# Reading a minibinder's interface with deglycase TK1284

The target, deglycase TK1284 from *Thermococcus kodakarensis*: MKVLILSADGFEDLELIYPLHRIKEEGHEVYVASFQRGKITGKHGYTVNVDLAFDEVDPDEFDALVLPGGRAPEIVRLNEKAVAITKKMFEDGKPVASICHGPQILISAGVLKGRKGTSTVTIRDDVKNAGAEWIDAEVVVDGNWVSSRHPGDLYAWMREFVKLLR

The starting binder, 77 residues long: SFTIENVLASPERRRAFARMLLEDIEHPSAEYEAQEFLEDLEEYGETEYAQFDPAAIEETKRIAREFLAEVERRRAQ

The predicted pose of the binder on its target:
Amino acid sequence: MKVLILSADGFEDLELIYPLHRIKEEGHEVYVASFQRGKITGKHGYTVNVDLAFDEVDPDEFDALVLPGGRAPEIVRLNEKAVAITKKMFEDGKPVASICHGPQILISAGVLKGRKGTSTVTIRDDVKNAGAEWIDAEVVVDGNWVSSRHPGDLYAWMREFVKLLR
Amino acid sequence: SFTIENVLASPERRRAFARMLLEDIEHPSAEYEAQEFLEDLEEYGETEYAQFDPAAIEETKRIAREFLAEVERRRAQ
């Protein structure tokens, strides 16, 4: 499968880098998209190469989506193309994994009404106000949506997400 | 939502943030968020956050430090 990661400077390093390698280990292709090609730097100093600008992404070419947290979702959610990619892939029923602040992009896409998921506590009210049932668990699986809370949940998050890539 | 910026901008937000942390003290992401707030303000307080009142920065650091100390205290029991 071809898996897309949407992120930007200020990403939570483990929440991007762990799925990047874990999903490749399963035999899939993984692509990082951001505002421009080049490099992005996580909030803890690790750099990641950007394969595509948001404007270069055709969501129909990708099979699944990953939305890491950190500070990055706050700026990614302001980009109309990134939000449109997220909305399209989620509404098409493609697997979407979000963690920590990652659901901010799903909130901006307006796709969470009637859904079940989790996040970090600092955006719990935003997830609820977007129409989702917020569940306190290390991973929540609701159809195509797999969500977790923080880096301590990475193992459960990717365990459930890779099952949807089969 | 609680961002570093909206917590720094409002005394009411700082009180609500402190309250949220304590109410969710058993939630693993509360400790995670407090650590991230503290680290960011310690590293970038005089640069990225320099437009904010220094007293608000110090109060937010204190909120995070006091919460993390309470987490450690409960773990020692």
């Amino acid at each position: 499968m071809k898996v897309l990661i949407l992120s930007a400077d200020g990403f939570e390093d483990l929440e991007l880098i762990y799925p990047l390698h874990r999903i490749k280990e399963e035999g899939h292709e993984v692509y990082v998209a951001s505002f421009q090609r080049g490099k992005i730097t996580g909030k803890h100093g690790y750099t990641v190469n950007v394969d595509l600008a948001f404007d270069e992404v055709d969501p129909d070419e990708f099979d699944a989506l990953v939305l890491p947290g950190g500070r990055a979702p706050e700026i990614v959610r302001l980009n109309e193309k990134a939000v449109a990619i997220t909305k399209k892939m989620f509404e098409d029923g493609k697997p979407v994994a979000s963690i920590c602040h990652g659901p901010q992009i799903l909130i901006s896409a307006g796709v969470l009404k009637g859904r079940k998921g989790t996040s970090t506590v600092t955006i719990r009210d935003d997830v609820k106000n977007a129409g989702a049932e917020w569940i306190d668990a290390e991973v929540v699986v609701d159809g195509n949506w797999v969500s977790s809370r923080h880096p301590g949940d990475l193992y459960a998050w990717m365990r459930e997400f890779v099952k949807l890539l089969r | 939502s609680f961002t570093i910026e909206n917590v720094l901008a409002s005394p009411e937000r700082r009180r609500a943030f402190a309250r949220m942390l304590l109410e969710d003290i058993e939630h693993p992401s509360a400790e995670y968020e407090a650590q991230e707030f503290l680290e960011d303000l310690e590293e970038y307080g005089e640069t990225e956050y320099a437009q904010f009142d220094p007293a608000a920065i110090e109060e937010t650091k204190r909120i995070a430090r006091e919460f993390l100390a309470e987490v450690e205290r409960r773990r020692a029991q």

The site consists mostly of loops. Binder helix 3 runs from target Arg149 and His150, past the Thr120–Val121–Thr122 stretch, toward Lys43 and Arg71. Helix 2 and the following loop face target Arg124 and Asp136, while the binder's N-terminus meets target Asp126.

All structures here are modelled, and all effects on binding are computed from them rather than measured. Each design makes replacements in the baseline, the best binder so far. Residues belong to the binder unless marked as the target's.

## The N-terminus and the loop before helix 3

Ser1 hydrogen-bonds to target Asp126, while Phe2 rests against target Thr122 and pairs with its backbone. If we change serine 1 to lysine and phenylalanine 2 to leucine, does the binder hold on any differently?

Yes, its predicted hold is far worse, and no reliable bound arrangement emerges. The terminus may need its small hydroxyl group, its aromatic ring, or both.

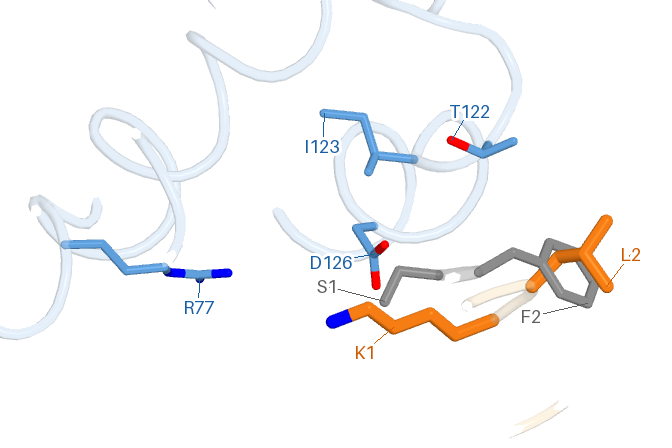
Serine 1 to lysine and phenylalanine 2 to leucine near target Thr122 and Asp126, with old side chains gray, new ones orange and target residues blue. In every panel, a dashed line is a polar contact in that particular model; the text counts only contacts that most of the models share.

His27 touches target Val121, Trp134 and Arg149 and hydrogen-bonds to target Asp136. Does changing histidine 27 to serine undermine the baseline, alongside three replacements without steady contacts: asparagine 6 to serine, glutamine 35 to arginine and phenylalanine 37 to methionine?

No, the design is predicted to keep pace, and the baseline stays. Ser27 retains the hydrogen bond, suggesting that the ring's broader packing is dispensable.

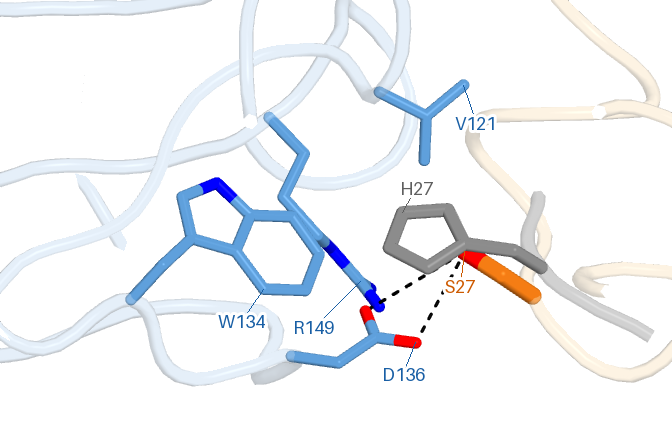
Histidine 27 to serine beside target Val121, Trp134, Asp136 and Arg149.

## Helix 3 and its neighbours

Met20 leans on target Val121. Ser29 bonds to that valine's backbone and fits against target Thr120 and His150. Would methionine 20 to phenylalanine and serine 29 to asparagine compromise the hold?

Yes, the predicted hold weakens, and the binder's placement becomes uncertain. Either larger side chain could crowd the target loop.

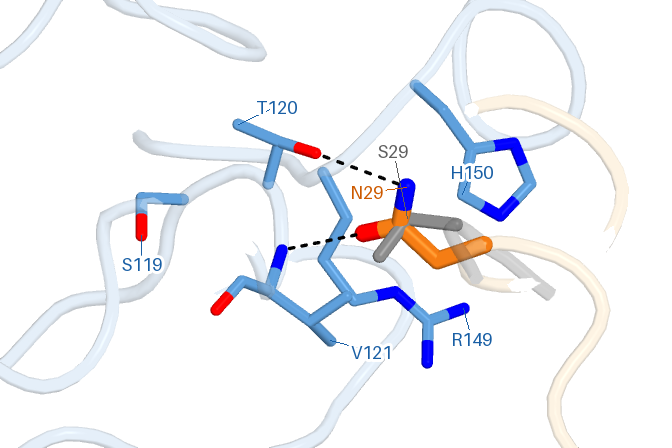
Serine 29 to asparagine near target Thr120, Val121 and His150.

Ala30 grazes target Val121, and Glu33 hydrogen-bonds to target Thr120 and Thr122. With alanine 30 to isoleucine and glutamate 33 to histidine, does the hold change?

Yes, it is computed to be much poorer, with no dependable docking. Histidine probably cannot bridge the threonines as a carboxylate does, though isoleucine's bulk may also interfere.

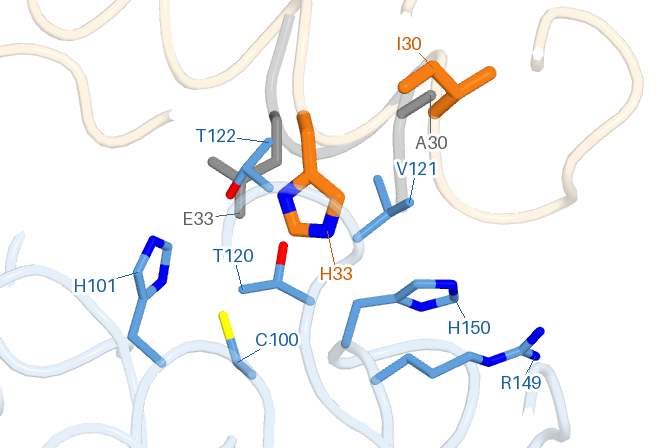
Glutamate 33 to histidine and alanine 30 to isoleucine near target Thr120, Val121 and Thr122.

Tyr32 hydrogen-bonds to target Glu12 and lies against target His150 and Pro151; Ser1 engages target Asp126. Do serine 1 to histidine and tyrosine 32 to glutamate undermine the baseline?

Yes, severely in the prediction, which finds no convincing placement. Exchanging an aromatic ring for a negative charge near target Glu12 is a plausible cause, but the terminal replacement may contribute.

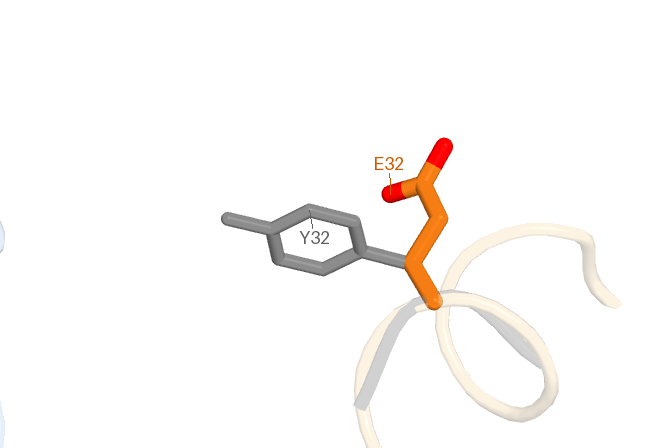
Tyrosine 32 to glutamate, with the old binder laid onto the new pose and no target residue close enough to draw.

Ser1, Tyr32 and Glu33 make the contacts just described, while Glu36 forms a salt bridge with target Lys43 and a hydrogen bond with target His44. Would serine 1 to tyrosine, tyrosine 32 to methionine, glutamate 33 to threonine and glutamate 36 to tryptophan compromise the hold?

Yes, the expected loss is large, and the new contacts cannot be trusted. Removing so many polar partners probably leaves helix 3 poorly anchored.

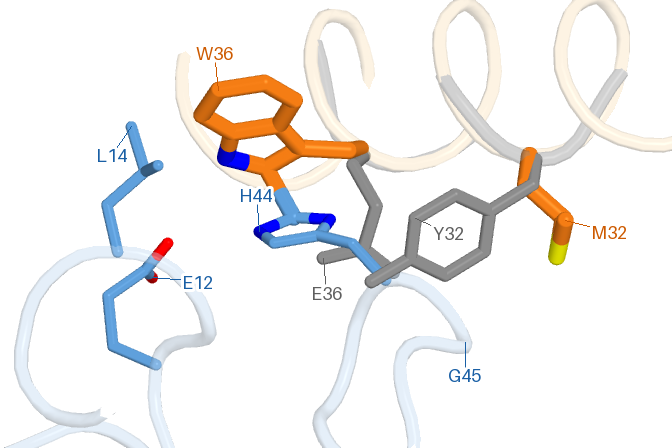
Glutamate 36 to tryptophan and tyrosine 32 to methionine near target Glu12 and His44, with the old binder laid onto the new pose.

## The charged edges

Asp24 and Asp40 form salt bridges with target Arg124 and Arg71, respectively, and His27 bonds to target Asp136. If we change aspartate 24 to tyrosine, histidine 27 to tryptophan and aspartate 40 to tyrosine, does the binder hold differently?

Yes, predicted binding falls sharply, leaving no clear docking. Large neutral rings seem poor substitutes for compact polar groups here.

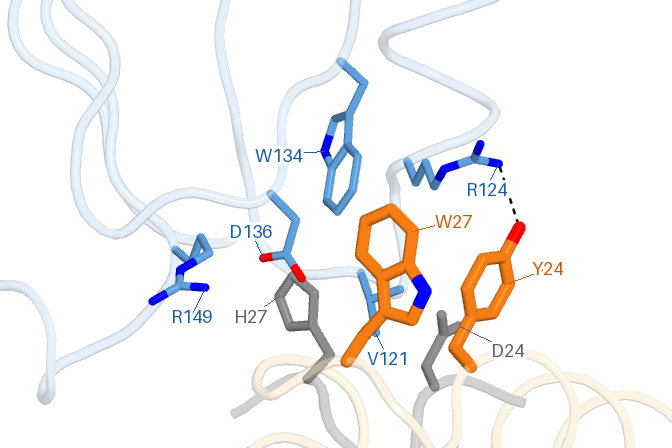
Histidine 27 to tryptophan and aspartate 24 to tyrosine near target Arg124, Trp134 and Asp136.

Ala16 has no lasting contact, whereas Asp40 pairs with target Arg71. Do alanine 16 to glutamate and aspartate 40 to glutamate undermine the baseline?

No, predicted binding is about level, so the baseline stands. Glu40 only brushes the arginine, which suggests that this salt bridge is not essential.

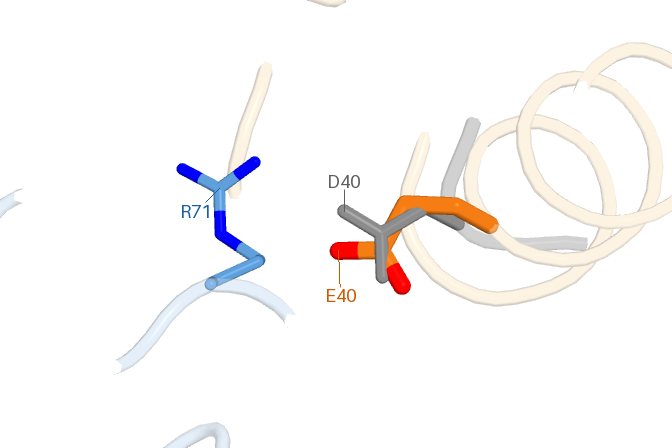
Aspartate 40 to glutamate beside target Arg71.

His27, Glu33, Glu36 and Asp40 engage the target's Asp136, threonine pair, Lys43 and Arg71, respectively. Would histidine 27 to serine, glutamate 33 to aspartate, glutamate 36 to tyrosine and aspartate 40 to glutamate compromise the hold?

Yes, the modelled hold is far weaker, with no settled placement. The replacements at 27 and 40 are tolerated in earlier designs, so suspicion falls on the shortened reach at 33 or the lost charge at 36.

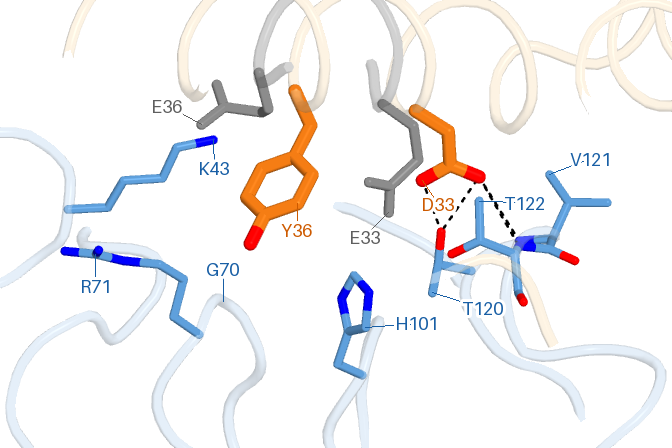
Glutamate 33 to aspartate and glutamate 36 to tyrosine near target Lys43, Arg71, Thr120 and Thr122.

## Around the start of helix 3

His27 bonds to target Asp136, Pro28 sits against target Arg149 and His150, and Ala50 has no regular partner. With histidine 27 to serine, proline 28 to serine and alanine 50 to serine, does the hold change?

Yes, it is predicted to be far better, and all three replacements enter the baseline. Ser27 keeps the bond to target Asp136, while Ser28 hydrogen-bonds to target Arg149 and His150. These new bonds may explain the gain, although Ser28 is not tested alone.

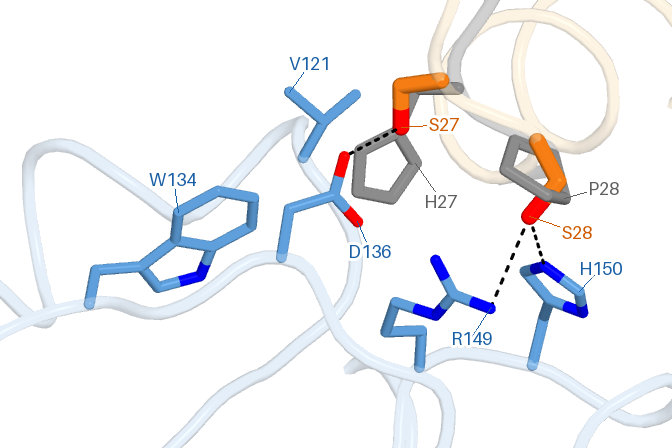
Histidine 27 to serine and proline 28 to serine near target Asp136, Arg149 and His150.

Ser28 now supplies those bonds, and Asp24 still pairs with target Arg124. Do aspartate 24 to asparagine and serine 28 to proline undermine this baseline?

Yes, computed binding worsens. Asn24 touches target Val121 but trades its salt bridge for a hydrogen bond, Pro28 scarcely reaches its neighbours on the target, and Glu33 loses its bond to target Thr122. Any of these losses could matter.

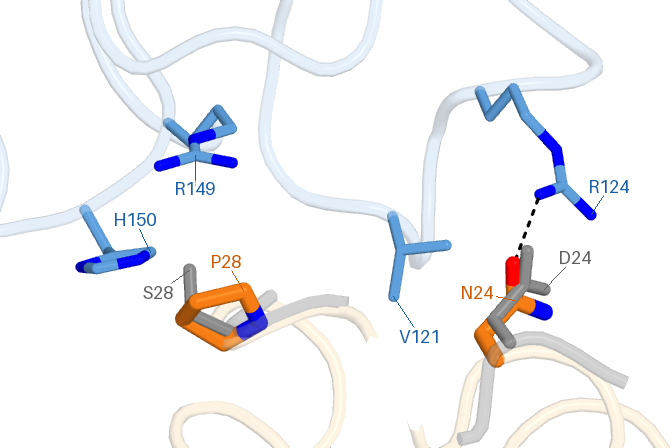
Aspartate 24 to asparagine and serine 28 to proline near target Arg124, Arg149 and His150.

Asp24 faces target Arg124, and Ser27 bonds to target Asp136. Would aspartate 24 to glutamate and serine 27 to lysine compromise the hold?

Yes, the predicted drop is steep. Glu24 preserves the salt bridge, but Lys27 lies against target Trp134 and Asp136 without the hydrogen bond. Its positive charge also approaches target Arg124, making repulsion a likely contributor.

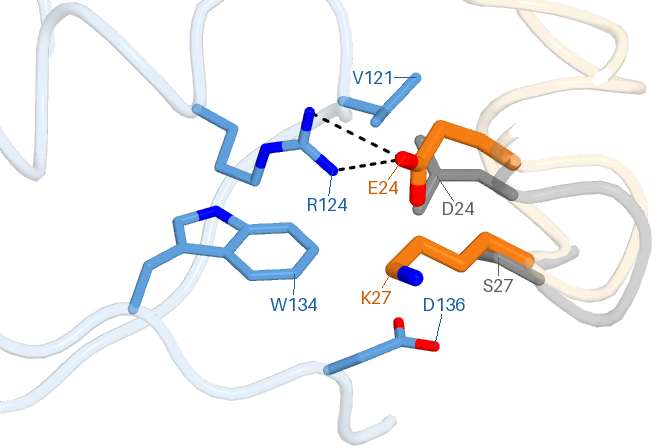
Serine 27 to lysine and aspartate 24 to glutamate near target Arg124, Trp134 and Asp136.

In this baseline, Ser1 only skims target Thr122, Ile123 and Asp126, while Ser29 and Glu33 hydrogen-bond along target Thr120–Thr122. Does the binder hold differently with serine 1 to lysine, serine 29 to phenylalanine and glutamate 33 to serine?

Yes, it is expected to hold far less well, and its position is unresolved. Phenylalanine may be too large for its space, and serine too short to reach the threonines.

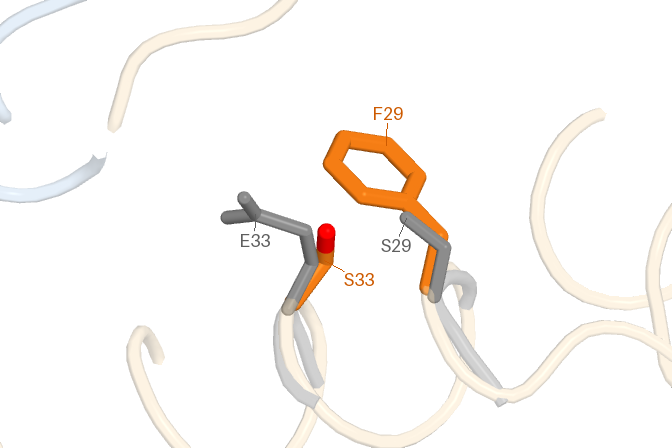
Glutamate 33 to serine and serine 29 to phenylalanine, with the old binder laid onto the new pose and no target residue close enough to draw.

Phe2 and Glu33 both bond to target Thr122, Ala30 grazes target Val121, and Asp40 currently lacks a steady partner. Do phenylalanine 2 to serine, alanine 30 to leucine, glutamate 33 to aspartate and aspartate 40 to glutamine undermine the baseline?

Yes, predicted binding suffers greatly, and no credible docking appears. Charge without reach may again be insufficient at 33, though the other replacements cloud that inference.

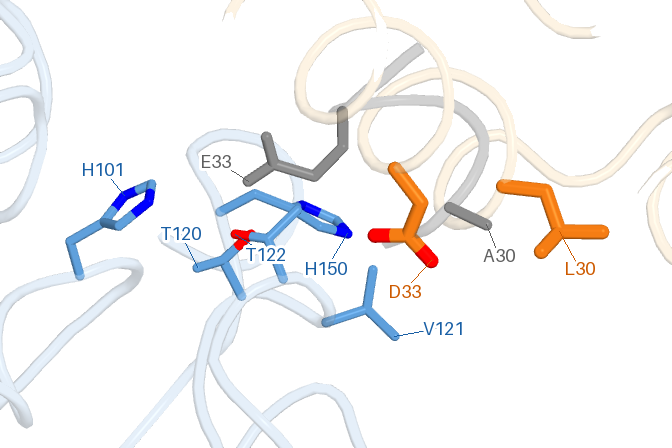
Glutamate 33 to aspartate and alanine 30 to leucine near target Thr120, Val121 and Thr122.

Ser27 bonds to target Asp136, and Ser28 to target Arg149 and His150. Would serine 27 to asparagine and serine 28 to proline compromise the hold?

Unlikely; the predicted hold tightens slightly, and both replacements join the baseline. Asn27 keeps the hydrogen bond and adds packing against target Val121 and Asp136, while Pro28 settles against target Arg149 and His150. Proline's value apparently depends on its neighbours.

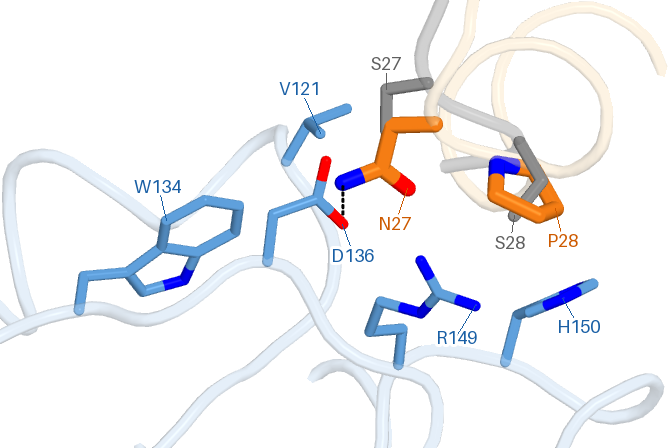
Serine 27 to asparagine and serine 28 to proline near target Val121, Asp136, Arg149 and His150.

## The flanks of the site

Asp24 touches target Val121 and pairs with target Arg124; Pro11, Gln35 and Tyr44 make no persistent contacts. Does the hold change with proline 11 to alanine, aspartate 24 to asparagine, glutamine 35 to arginine and tyrosine 44 to histidine?

Yes, the computed hold improves a little, and all four are carried forward. Asn24 hydrogen-bonds to target Arg124 in place of the salt bridge, and Glu33 loses its bond to target Thr122. These contacts do not explain the gain.

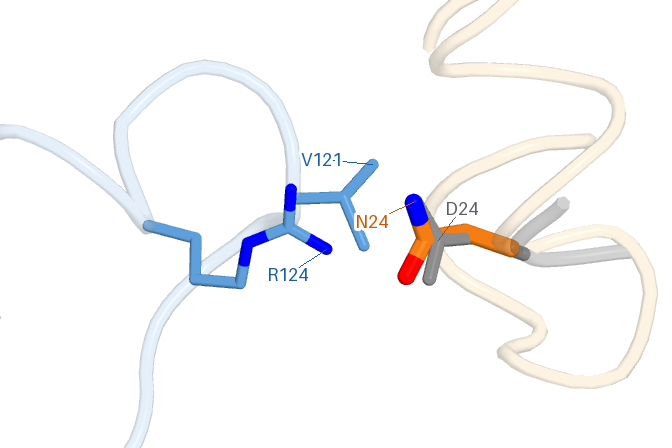
Aspartate 24 to asparagine beside target Val121 and Arg124.

Ser1 meets target Ile123 and Asp126, Asn27 bonds to target Asp136, and Glu36 engages target Lys43 and His44; Leu68 has no steady contact. Do serine 1 to glutamine, asparagine 27 to serine, glutamate 36 to tyrosine and leucine 68 to alanine undermine the baseline?

Yes, by a wide predicted margin. Gln1 preserves the terminal contacts, but Ser27 hardly reaches target Asp136. Tyr36 lies against target Lys43, Arg71 and His101 without glutamate's polar bonds. Those losses probably hurt, and shrinking Leu68 might also loosen the binder's fold.

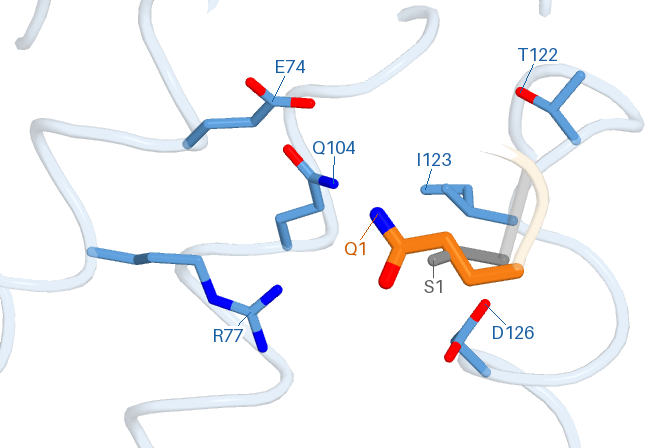
Serine 1 to glutamine near target Thr122, Ile123 and Asp126.

## The whole interface

The best design overall carries Ala11, Asn24, Asn27, Arg35, His44 and Ser50. It is predicted to bind far better than the start, with a confidently modelled interface.

Its sequence: SFTIENVLASAERRRAFARMLLENIENPSAEYEAREFLEDLEEHGETEYSQFDPAAIEETKRIAREFLAEVERRRAQ

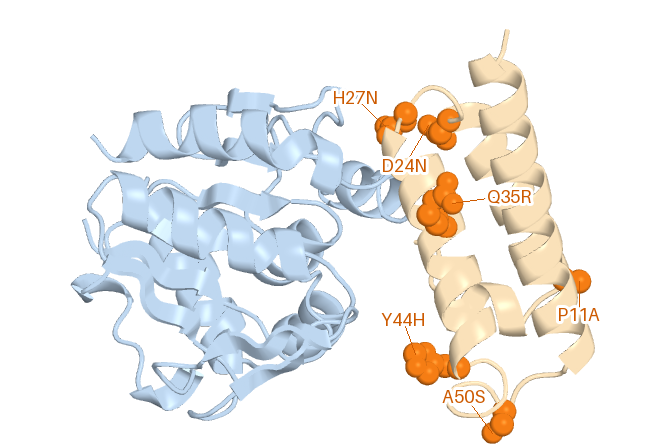
The final complex, with the target pale blue, the binder pale orange and side chains that differ from the start as orange spheres.

The predictions favor keeping helix 3's central contacts: a small Ser29 against target Val121's backbone, an aromatic Tyr32 by target Glu12 and His150, a long acidic Glu33 at the target threonines, and an acidic Glu36 at target Lys43 and His44. They also favor retaining Ser1 and Phe2. Because replacements always come in groups, each preference is an inference.

Position 27 appears best served by a compact, neutral hydrogen-bonding partner for target Asp136. Position 28 accepts serine or proline depending on its neighbours, and position 24 accepts aspartate or asparagine opposite target Arg124. The predictions disfavor designs that add bulk at 29 or 30, shorten Glu33, put lysine at 27, or trade polar contacts at 24, 27, 36 and 40 for large aromatic rings.